The target was a phosphatidylethanolamine-binding protein from an unclassified Streptomyces.

Target sequence: MSCDSPHDYSPGLTIANVPAGTAELALSMVDVQDKKIHWLQVGIPAATRELKAHHLTPGARELLNDLGEATYDGPCPPPNSTHQYLLTLYAFHDALPKSLGDNSSPSRTLTGLRSRSDATAVLVAPYTRR

Starting antibody Fv, numbered sequentially along each chain: VH: EVQLVQSGAEVKKPGSSVKVSCKASGGDFSYYGISWVRQAPGQGLEWMGGIVPYYGTTNYAQKFQGRVTITADESTSTAYMELSSLRSEDTAVYYCARNRGGTSPVHTGFASWGQGTLVTVSS VL: NFMLTQPHSVSESPGKTVTISCTRSSGSISINAVYWYQQRPGSAPTTVIYRRDYRPSGVPDRFSGSIDSSSNSASLTISGLKTEDEADYYCQSSDYSKKALVFGGGTKLTVL

All structures and binding effects were computed from models of the complex, not measured.

## Mutant 1: light-chain 31

Light-chain isoleucine 31, which rested against target Asn103 from CDR-L1, was changed to leucine. The edit was computed to be favorable, and the mutant became the parent sequence. Leu31 kept that contact and also reached target Leu64, probably because branching farther from the backbone suited this hydrophobic neighbor.

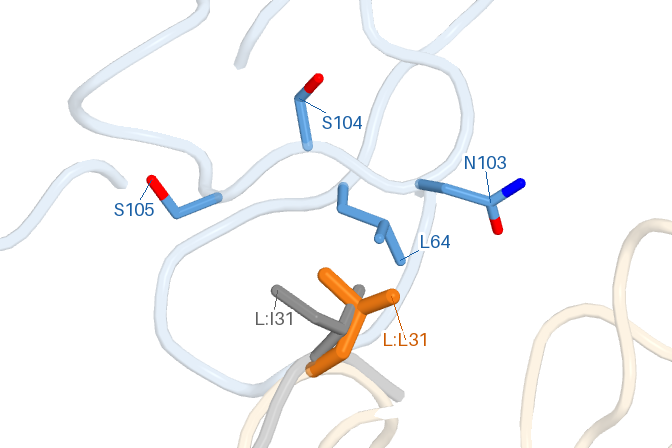
Light-chain isoleucine 31 (gray) to leucine (orange), with target Leu64, Asn103, Ser104 and Ser105 in blue. Dashes in these pictures mark polar contacts in a single prediction; only those that persist from model to model count as bonds in the text.

## Mutant 2: heavy-chain 103 and 109, light-chain 33

Heavy-chain threonine 103 to glutamate and glycine 109 to tyrosine, both in CDR-H3, were combined with light-chain alanine 33 to glutamine in CDR-L1. Thr103 had touched target Leu56, and Gly109 had grazed target Glu69. Ala33 had lain against target Gly68 and Glu69, sharing a backbone hydrogen bond with Gly68.

The result was a large predicted loss, and the edits were dropped. No reliable complex was modelled, so crowding by the larger side chains remained only a possible cause.

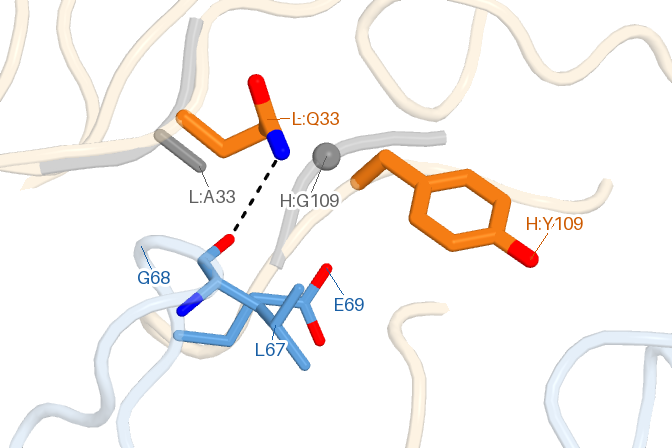
Light-chain alanine 33 to glutamine and heavy-chain glycine 109 to tyrosine, near target Leu67, Gly68 and Glu69.

## Mutant 3: heavy-chain 103, light-chain 31 and 33

The edits were heavy-chain threonine 103 to tryptophan, light-chain leucine 31 to serine and light-chain alanine 33 to serine. On the target, Thr103 had met Leu56, Leu31 had met Leu64 and Asn103, and Ala33 had met Gly68 and Glu69.

Together they were expected to hurt greatly, and the parent sequence stood. The antibody could not be placed with confidence. Serine may have given up the hydrophobic contact of Leu31, but no edit could be singled out.

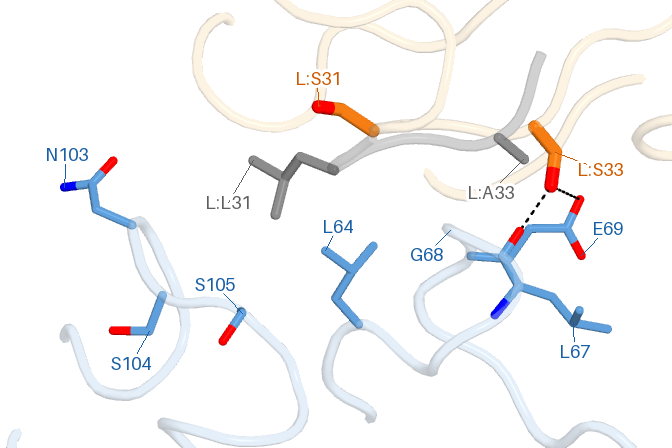
Light-chain leucine 31 and alanine 33, each to serine, with target Leu64, Gly68, Glu69 and Asn103.

## Mutant 4: heavy-chain 27, light-chain 55

Heavy-chain glycine 27 in CDR-H1 was changed to lysine, and light-chain arginine 55 in CDR-L2 to histidine. The glycine had brushed target His7, while the arginine had no lasting target contact.

Predicted binding was essentially unchanged, and neither edit was kept. Neither new residue engaged the target steadily, which may explain the tolerance, although heavy-chain Tyr54 lost a hydrogen bond to target His55.

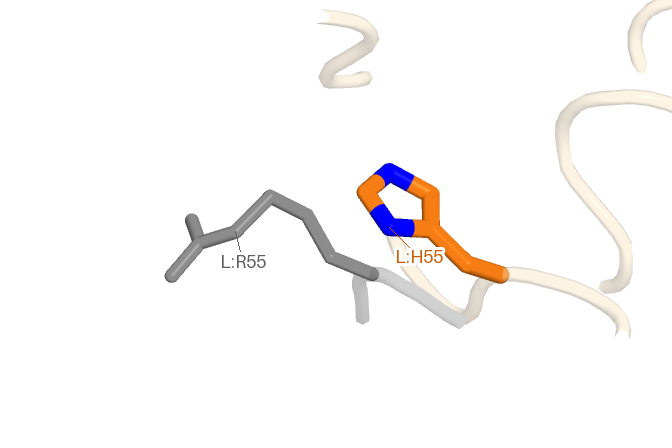
Light-chain arginine 55 to histidine, with no target residue near enough to draw.

## Mutant 5: heavy-chain 28, light-chain 31 and 32

Heavy-chain aspartate 28 to serine in CDR-H1 accompanied light-chain leucine 31 to tryptophan and asparagine 32 to serine. Asp28 had hydrogen-bonded to target Tyr9, Leu31 had contacted target Leu64 and Asn103, and Asn32 had skimmed target Leu64 and Gly68.

The combination was computed to be strongly unfavorable and was discarded. Tryptophan may have been too bulky for the leucine's site, but without a dependable structure the cause stayed open.

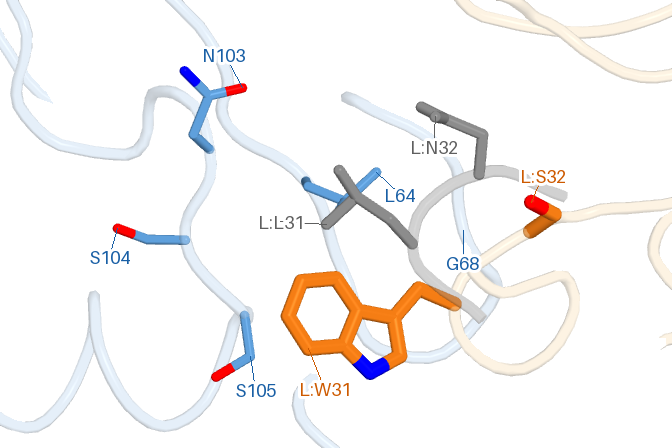
Light-chain leucine 31 to tryptophan and asparagine 32 to serine, beside target Leu64, Gly68 and Asn103.

## Mutant 6: heavy-chain 107, light-chain 32 and 51

Heavy-chain histidine 107 in CDR-H3 was changed to tyrosine, light-chain asparagine 32 to leucine, and light-chain arginine 51 in CDR-L2 to methionine. His107 had lain against target Ala70 and hydrogen-bonded to its backbone, while Asn32 had grazed target Leu64 and Gly68. On the target, Arg51 had touched Leu67 and Glu69, hydrogen-bonded to the Cys3 backbone and formed a salt bridge with Asp73.

A predicted loss followed, leaving the parent sequence in place. The new contacts were too uncertain to read. Methionine cannot form a salt bridge, which was one plausible contributor.

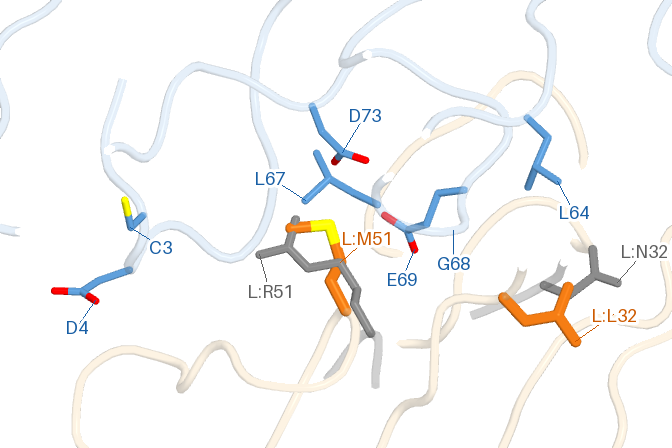
Light-chain arginine 51 to methionine and asparagine 32 to leucine, with target Cys3, Leu64, Leu67, Glu69 and Asp73.

## Mutant 7: heavy-chain 31 and 102

Heavy-chain tyrosine 31 to threonine in CDR-H1 was paired with heavy-chain glycine 102 to leucine in CDR-H3. Tyr31 had leaned on target His54, and Gly102 had only just reached target Thr71.

The pair was expected to help and entered the parent sequence. Thr31 both touched and hydrogen-bonded to target His54, while Leu102 settled against target His54 and His55. These additions apparently outweighed a lost hydrogen bond between heavy-chain Tyr54 and target His55.

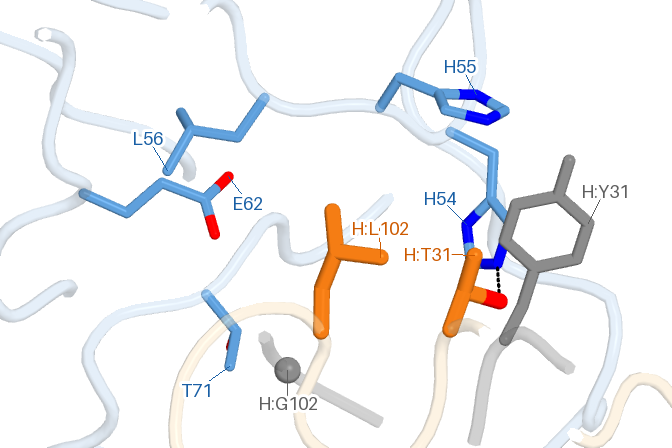
Heavy-chain tyrosine 31 to threonine and glycine 102 to leucine, near target His54, His55 and Thr71.

## Mutant 8: heavy-chain 31

Heavy-chain threonine 31, which touched and hydrogen-bonded to target His54, was returned to tyrosine. This was computed to be unfavorable, so threonine stayed. Tyr31 contacted target His55 instead, suggesting that the shorter side chain placed its hydroxyl better for His54.

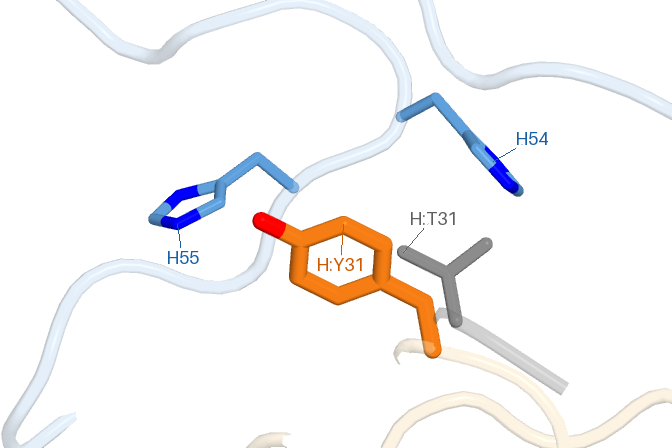
Heavy-chain threonine 31 to tyrosine, with target His54 and His55.

## Mutant 9: heavy-chain 102 and 103, light-chain 54

Heavy-chain leucine 102 to glycine and threonine 103 to serine were joined by light-chain tyrosine 54 to lysine in CDR-L2. Leu102 had contacted target His54 and His55, and Thr103 target Leu56. The tyrosine had rested on target Cys3 and Asp4, hydrogen-bonding to their backbones.

The outcome was a predicted gain, and all three edits were carried forward. Gly102 merely brushed target Ala70 and Thr71, as Ser103 did target Leu56. Lys54 lay against target Leu67, whose backbone gained a hydrogen bond from light-chain Arg52. A positive charge may have suited this acidic target loop, although the edits were not separated.

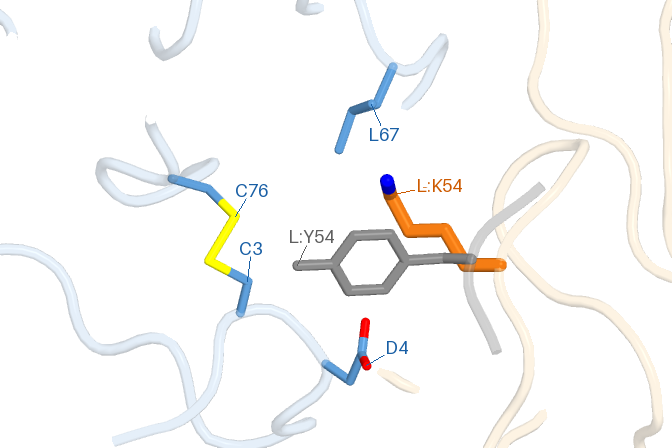
Light-chain tyrosine 54 to lysine, with target Cys3, Asp4, Leu67 and Cys76.

## Mutant 10: heavy-chain 31

In the new parent sequence, heavy-chain threonine 31, still hydrogen-bonded to target His54, was changed to tyrosine. The edit was expected to hurt and was not retained. Tyrosine again traded that bond for contact with target His55, supporting the earlier interpretation.

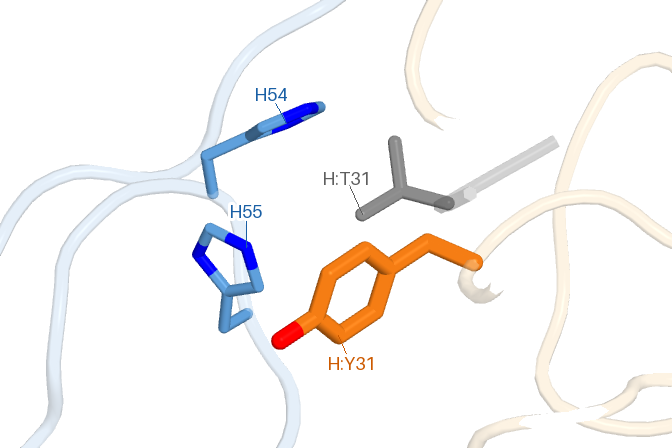
Heavy-chain threonine 31 to tyrosine, beside target His54 and His55.

## Mutant 11: light-chain 97

Light-chain serine 97 in CDR-L3, in faint contact with target Asn103, was changed to proline. The computed effect was neutral, and serine remained. Proline sat more fully against Asn103. Elsewhere, heavy-chain Tyr54 gained a hydrogen bond to target His55 while heavy-chain Thr31 lost its bond to target His54, so the changes may have cancelled.

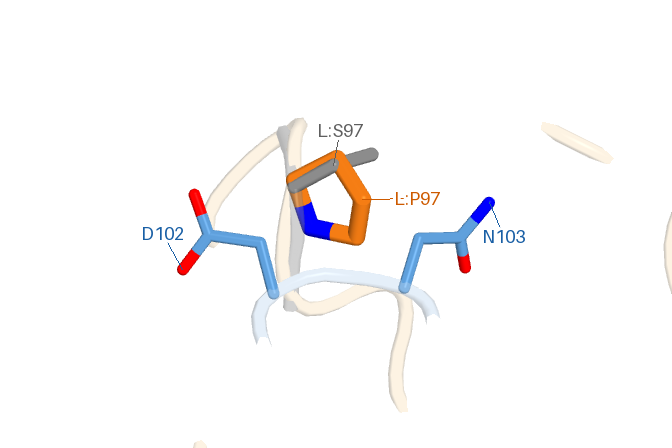
Light-chain serine 97 to proline, near target Asp102 and Asn103.

## Mutant 12: heavy-chain 31 and 100

Heavy-chain threonine 31 to tyrosine was combined with heavy-chain arginine 100 to tyrosine in CDR-H3. Thr31 had hydrogen-bonded to target His54, and Arg100 had grazed target Pro6.

Neither gain nor loss was predicted, and the parent sequence stood. Tyr31 touched target His54 and His55, hydrogen-bonding to the latter, and Tyr100 rested on target Pro6. Light-chain Ala33 and Arg51 lost their packing against target Gly68 and Leu67, respectively. Since Tyr31 alone had been a predicted loss, Tyr100 probably compensated.

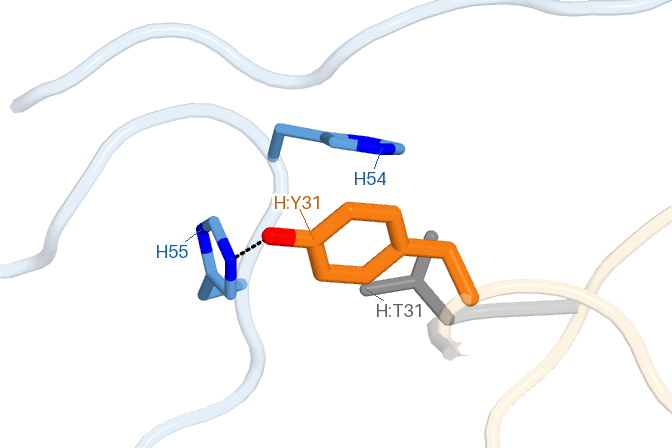
Heavy-chain threonine 31 to tyrosine, shown with target His54 and His55.

## Mutant 13: heavy-chain 28

Heavy-chain aspartate 28, by now only brushing target His54, was changed to isoleucine. Computed to be unfavorable, the edit was dropped. Ile28 found no stable partner, and heavy-chain Thr31 lost its hydrogen bond to target His54, although heavy-chain Arg100 gained a salt bridge with target Asp8. The hydrophobic replacement may have unsettled CDR-H1.

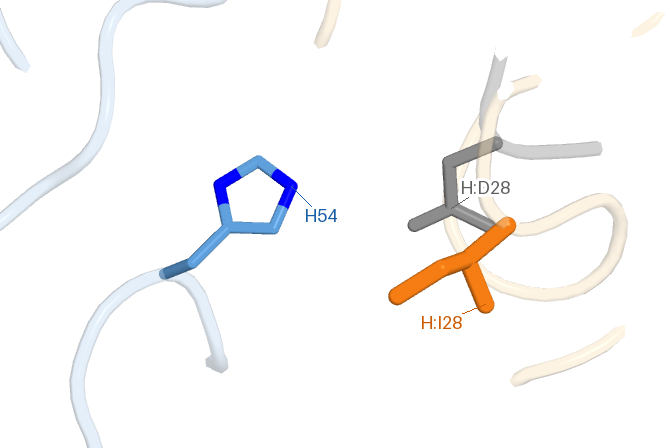
Heavy-chain aspartate 28 to isoleucine, near target His54.

## Mutant 14: heavy-chain 100, light-chain 97

Heavy-chain arginine 100 to tyrosine was paired with light-chain serine 97 to proline. The old residues had made only glancing contact with target Pro6 and Asn103, respectively.

This gave a predicted gain, and both edits joined the parent sequence. Tyr100 lay against target Pro6 and His7, its backbone hydrogen-bonding to His7, while Pro97 met target Asn103. Light-chain Leu31 reached target Ser104 and light-chain Tyr50 reached target Pro6, though the same packing was lost as in mutant 12. Because proline alone had been neutral, tyrosine likely drove the gain, perhaps with proline's help. Aromatic rings often stack well against proline and histidine.

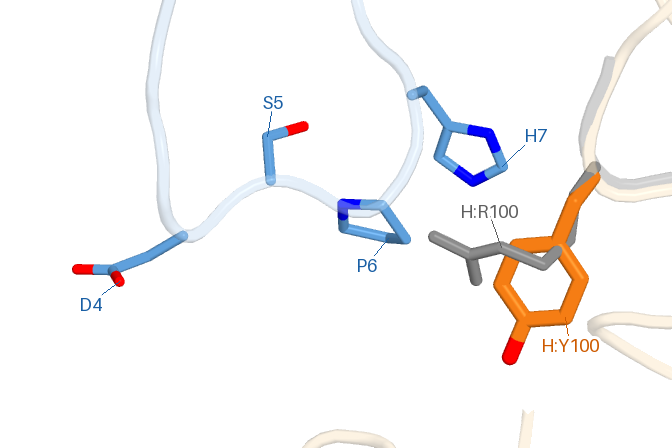
Heavy-chain arginine 100 to tyrosine, with target Asp4, Ser5, Pro6 and His7.

## Mutant 15: light-chain 54

Light-chain lysine 54, now at the edge of contact with target Leu67, was changed to glutamate. The charge reversal was expected to hurt severely, and lysine was retained. No trustworthy arrangement of the complex emerged. Target Leu67 sits between Asp66 and the nearby Glu69, so repulsion was a reasonable inference, consistent with the tolerance of both neutral tyrosine and positive lysine.

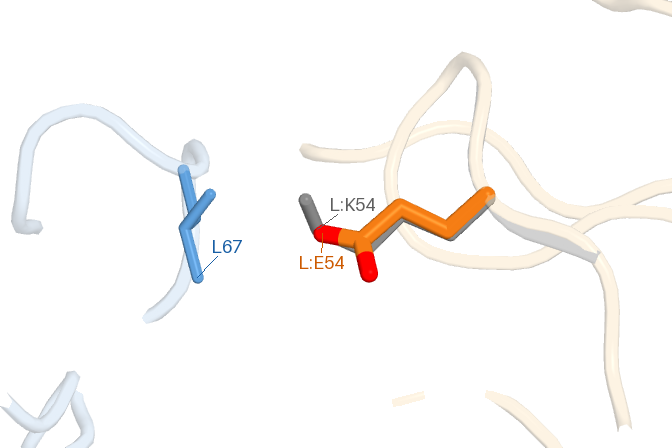
Light-chain lysine 54 to glutamate, overlaid on the parent sequence's pose beside target Leu67.

## Mutant 16: light-chain 35 and 96

Light-chain tyrosine 35 in CDR-L1 and tyrosine 96 in CDR-L3 were each changed to phenylalanine. Tyr35 had touched and hydrogen-bonded to target Glu69. Tyr96 had contacted target Leu64 and Ala70 and hydrogen-bonded to the Ala70 backbone.

The predicted loss was large, and both tyrosines stayed. Phe96 preserved its packing and Phe35 scarcely reached Glu69, but both hydrogen bonds vanished. Among other shifts, heavy-chain His107 and Thr108 gained hydrogen bonds to target Ala70 and Glu69, while heavy-chain Thr31 lost its bond to target His54. At least one of the two hydroxyls therefore appeared important.

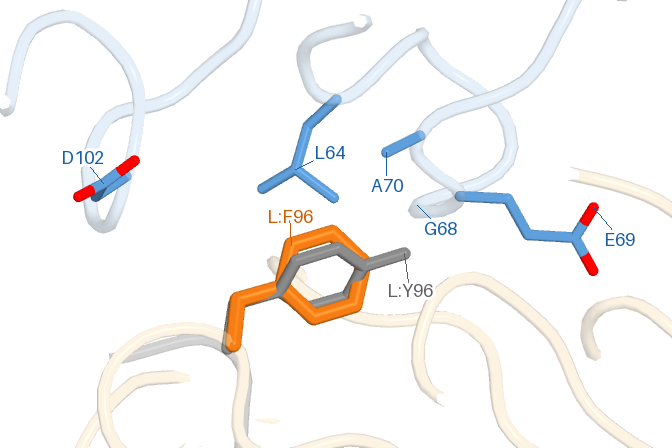
Light-chain tyrosine 96 to phenylalanine, with target Leu64, Gly68, Glu69 and Ala70.

## Mutant 17: heavy-chain 107

Heavy-chain histidine 107, which lay against target Ala70 and hydrogen-bonded to its backbone, was changed to arginine. The edit was computed to be highly unfavorable and was rejected. Arg107 kept the contact but lost the bond. Heavy-chain Thr31 and Tyr55 also lost hydrogen bonds to target His54 and Leu56, and heavy-chain Tyr100 no longer rested on target His7. The long, charged side chain may have displaced the neighboring loops.

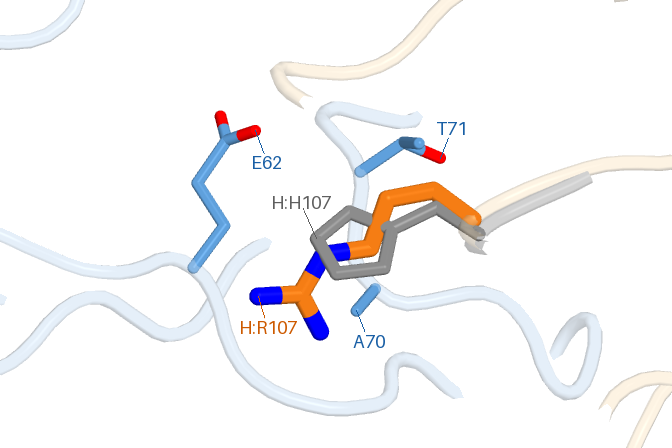
Heavy-chain histidine 107 to arginine, near target Glu62, Ala70 and Thr71.

## The final sequence and the target's preferences

Mutant 14 ranked best overall, with a confidently modelled interface and a large predicted gain over the start. It differed from the start by heavy-chain Thr31, Tyr100 and Ser103 and light-chain Leu31, Lys54 and Pro97.

Final sequence: VH: EVQLVQSGAEVKKPGSSVKVSCKASGGDFSTYGISWVRQAPGQGLEWMGGIVPYYGTTNYAQKFQGRVTITADESTSTAYMELSSLRSEDTAVYYCARNYGGSSPVHTGFASWGQGTLVTVSS VL: NFMLTQPHSVSESPGKTVTISCTRSSGSISLNAVYWYQQRPGSAPTTVIYRRDKRPSGVPDRFSGSIDSSSNSASLTISGLKTEDEADYYCQSSDYPKKALVFGGGTKLTVL

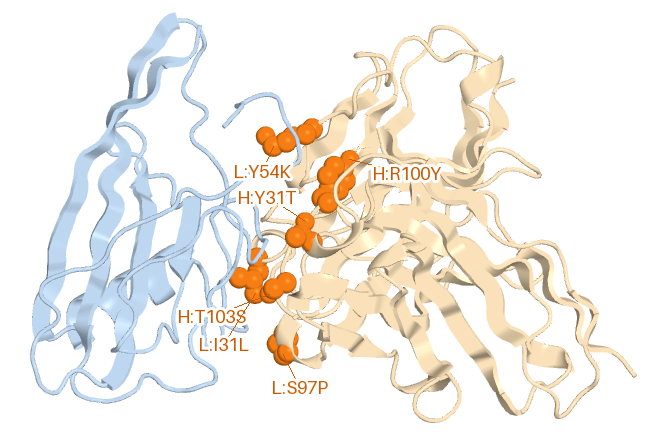
The final complex, with the target pale blue, the antibody pale orange and side chains that differ from the start as orange spheres.

The predictions favored a binder centered on the target loop from Leu64 to Ala70. Light-chain Tyr35 and Tyr96 and heavy-chain His107 supplied rings that could both pack and hydrogen-bond there. Around them, the favored light chain offered leucine at 31 for target Leu64, a small alanine at 33 beside the loop's backbone, and positive side chains at 51, 52 and 54 near this acidic stretch.

On the heavy chain, the models preferred a short hydroxyl-bearing residue at 31 for target His54 and an aromatic ring at 100 for target Pro6 and His7, while Tyr54 and Tyr55 covered target His55 and Leu56. They argued against glutamate at light-chain 54, arginine at heavy-chain 107, isoleucine at heavy-chain 28 and removing the hydroxyls at light-chain 35 and 96 together. Combinations that replaced light-chain Leu31, Ala33 or Arg51 were also predicted losses, although those edits were never tested alone.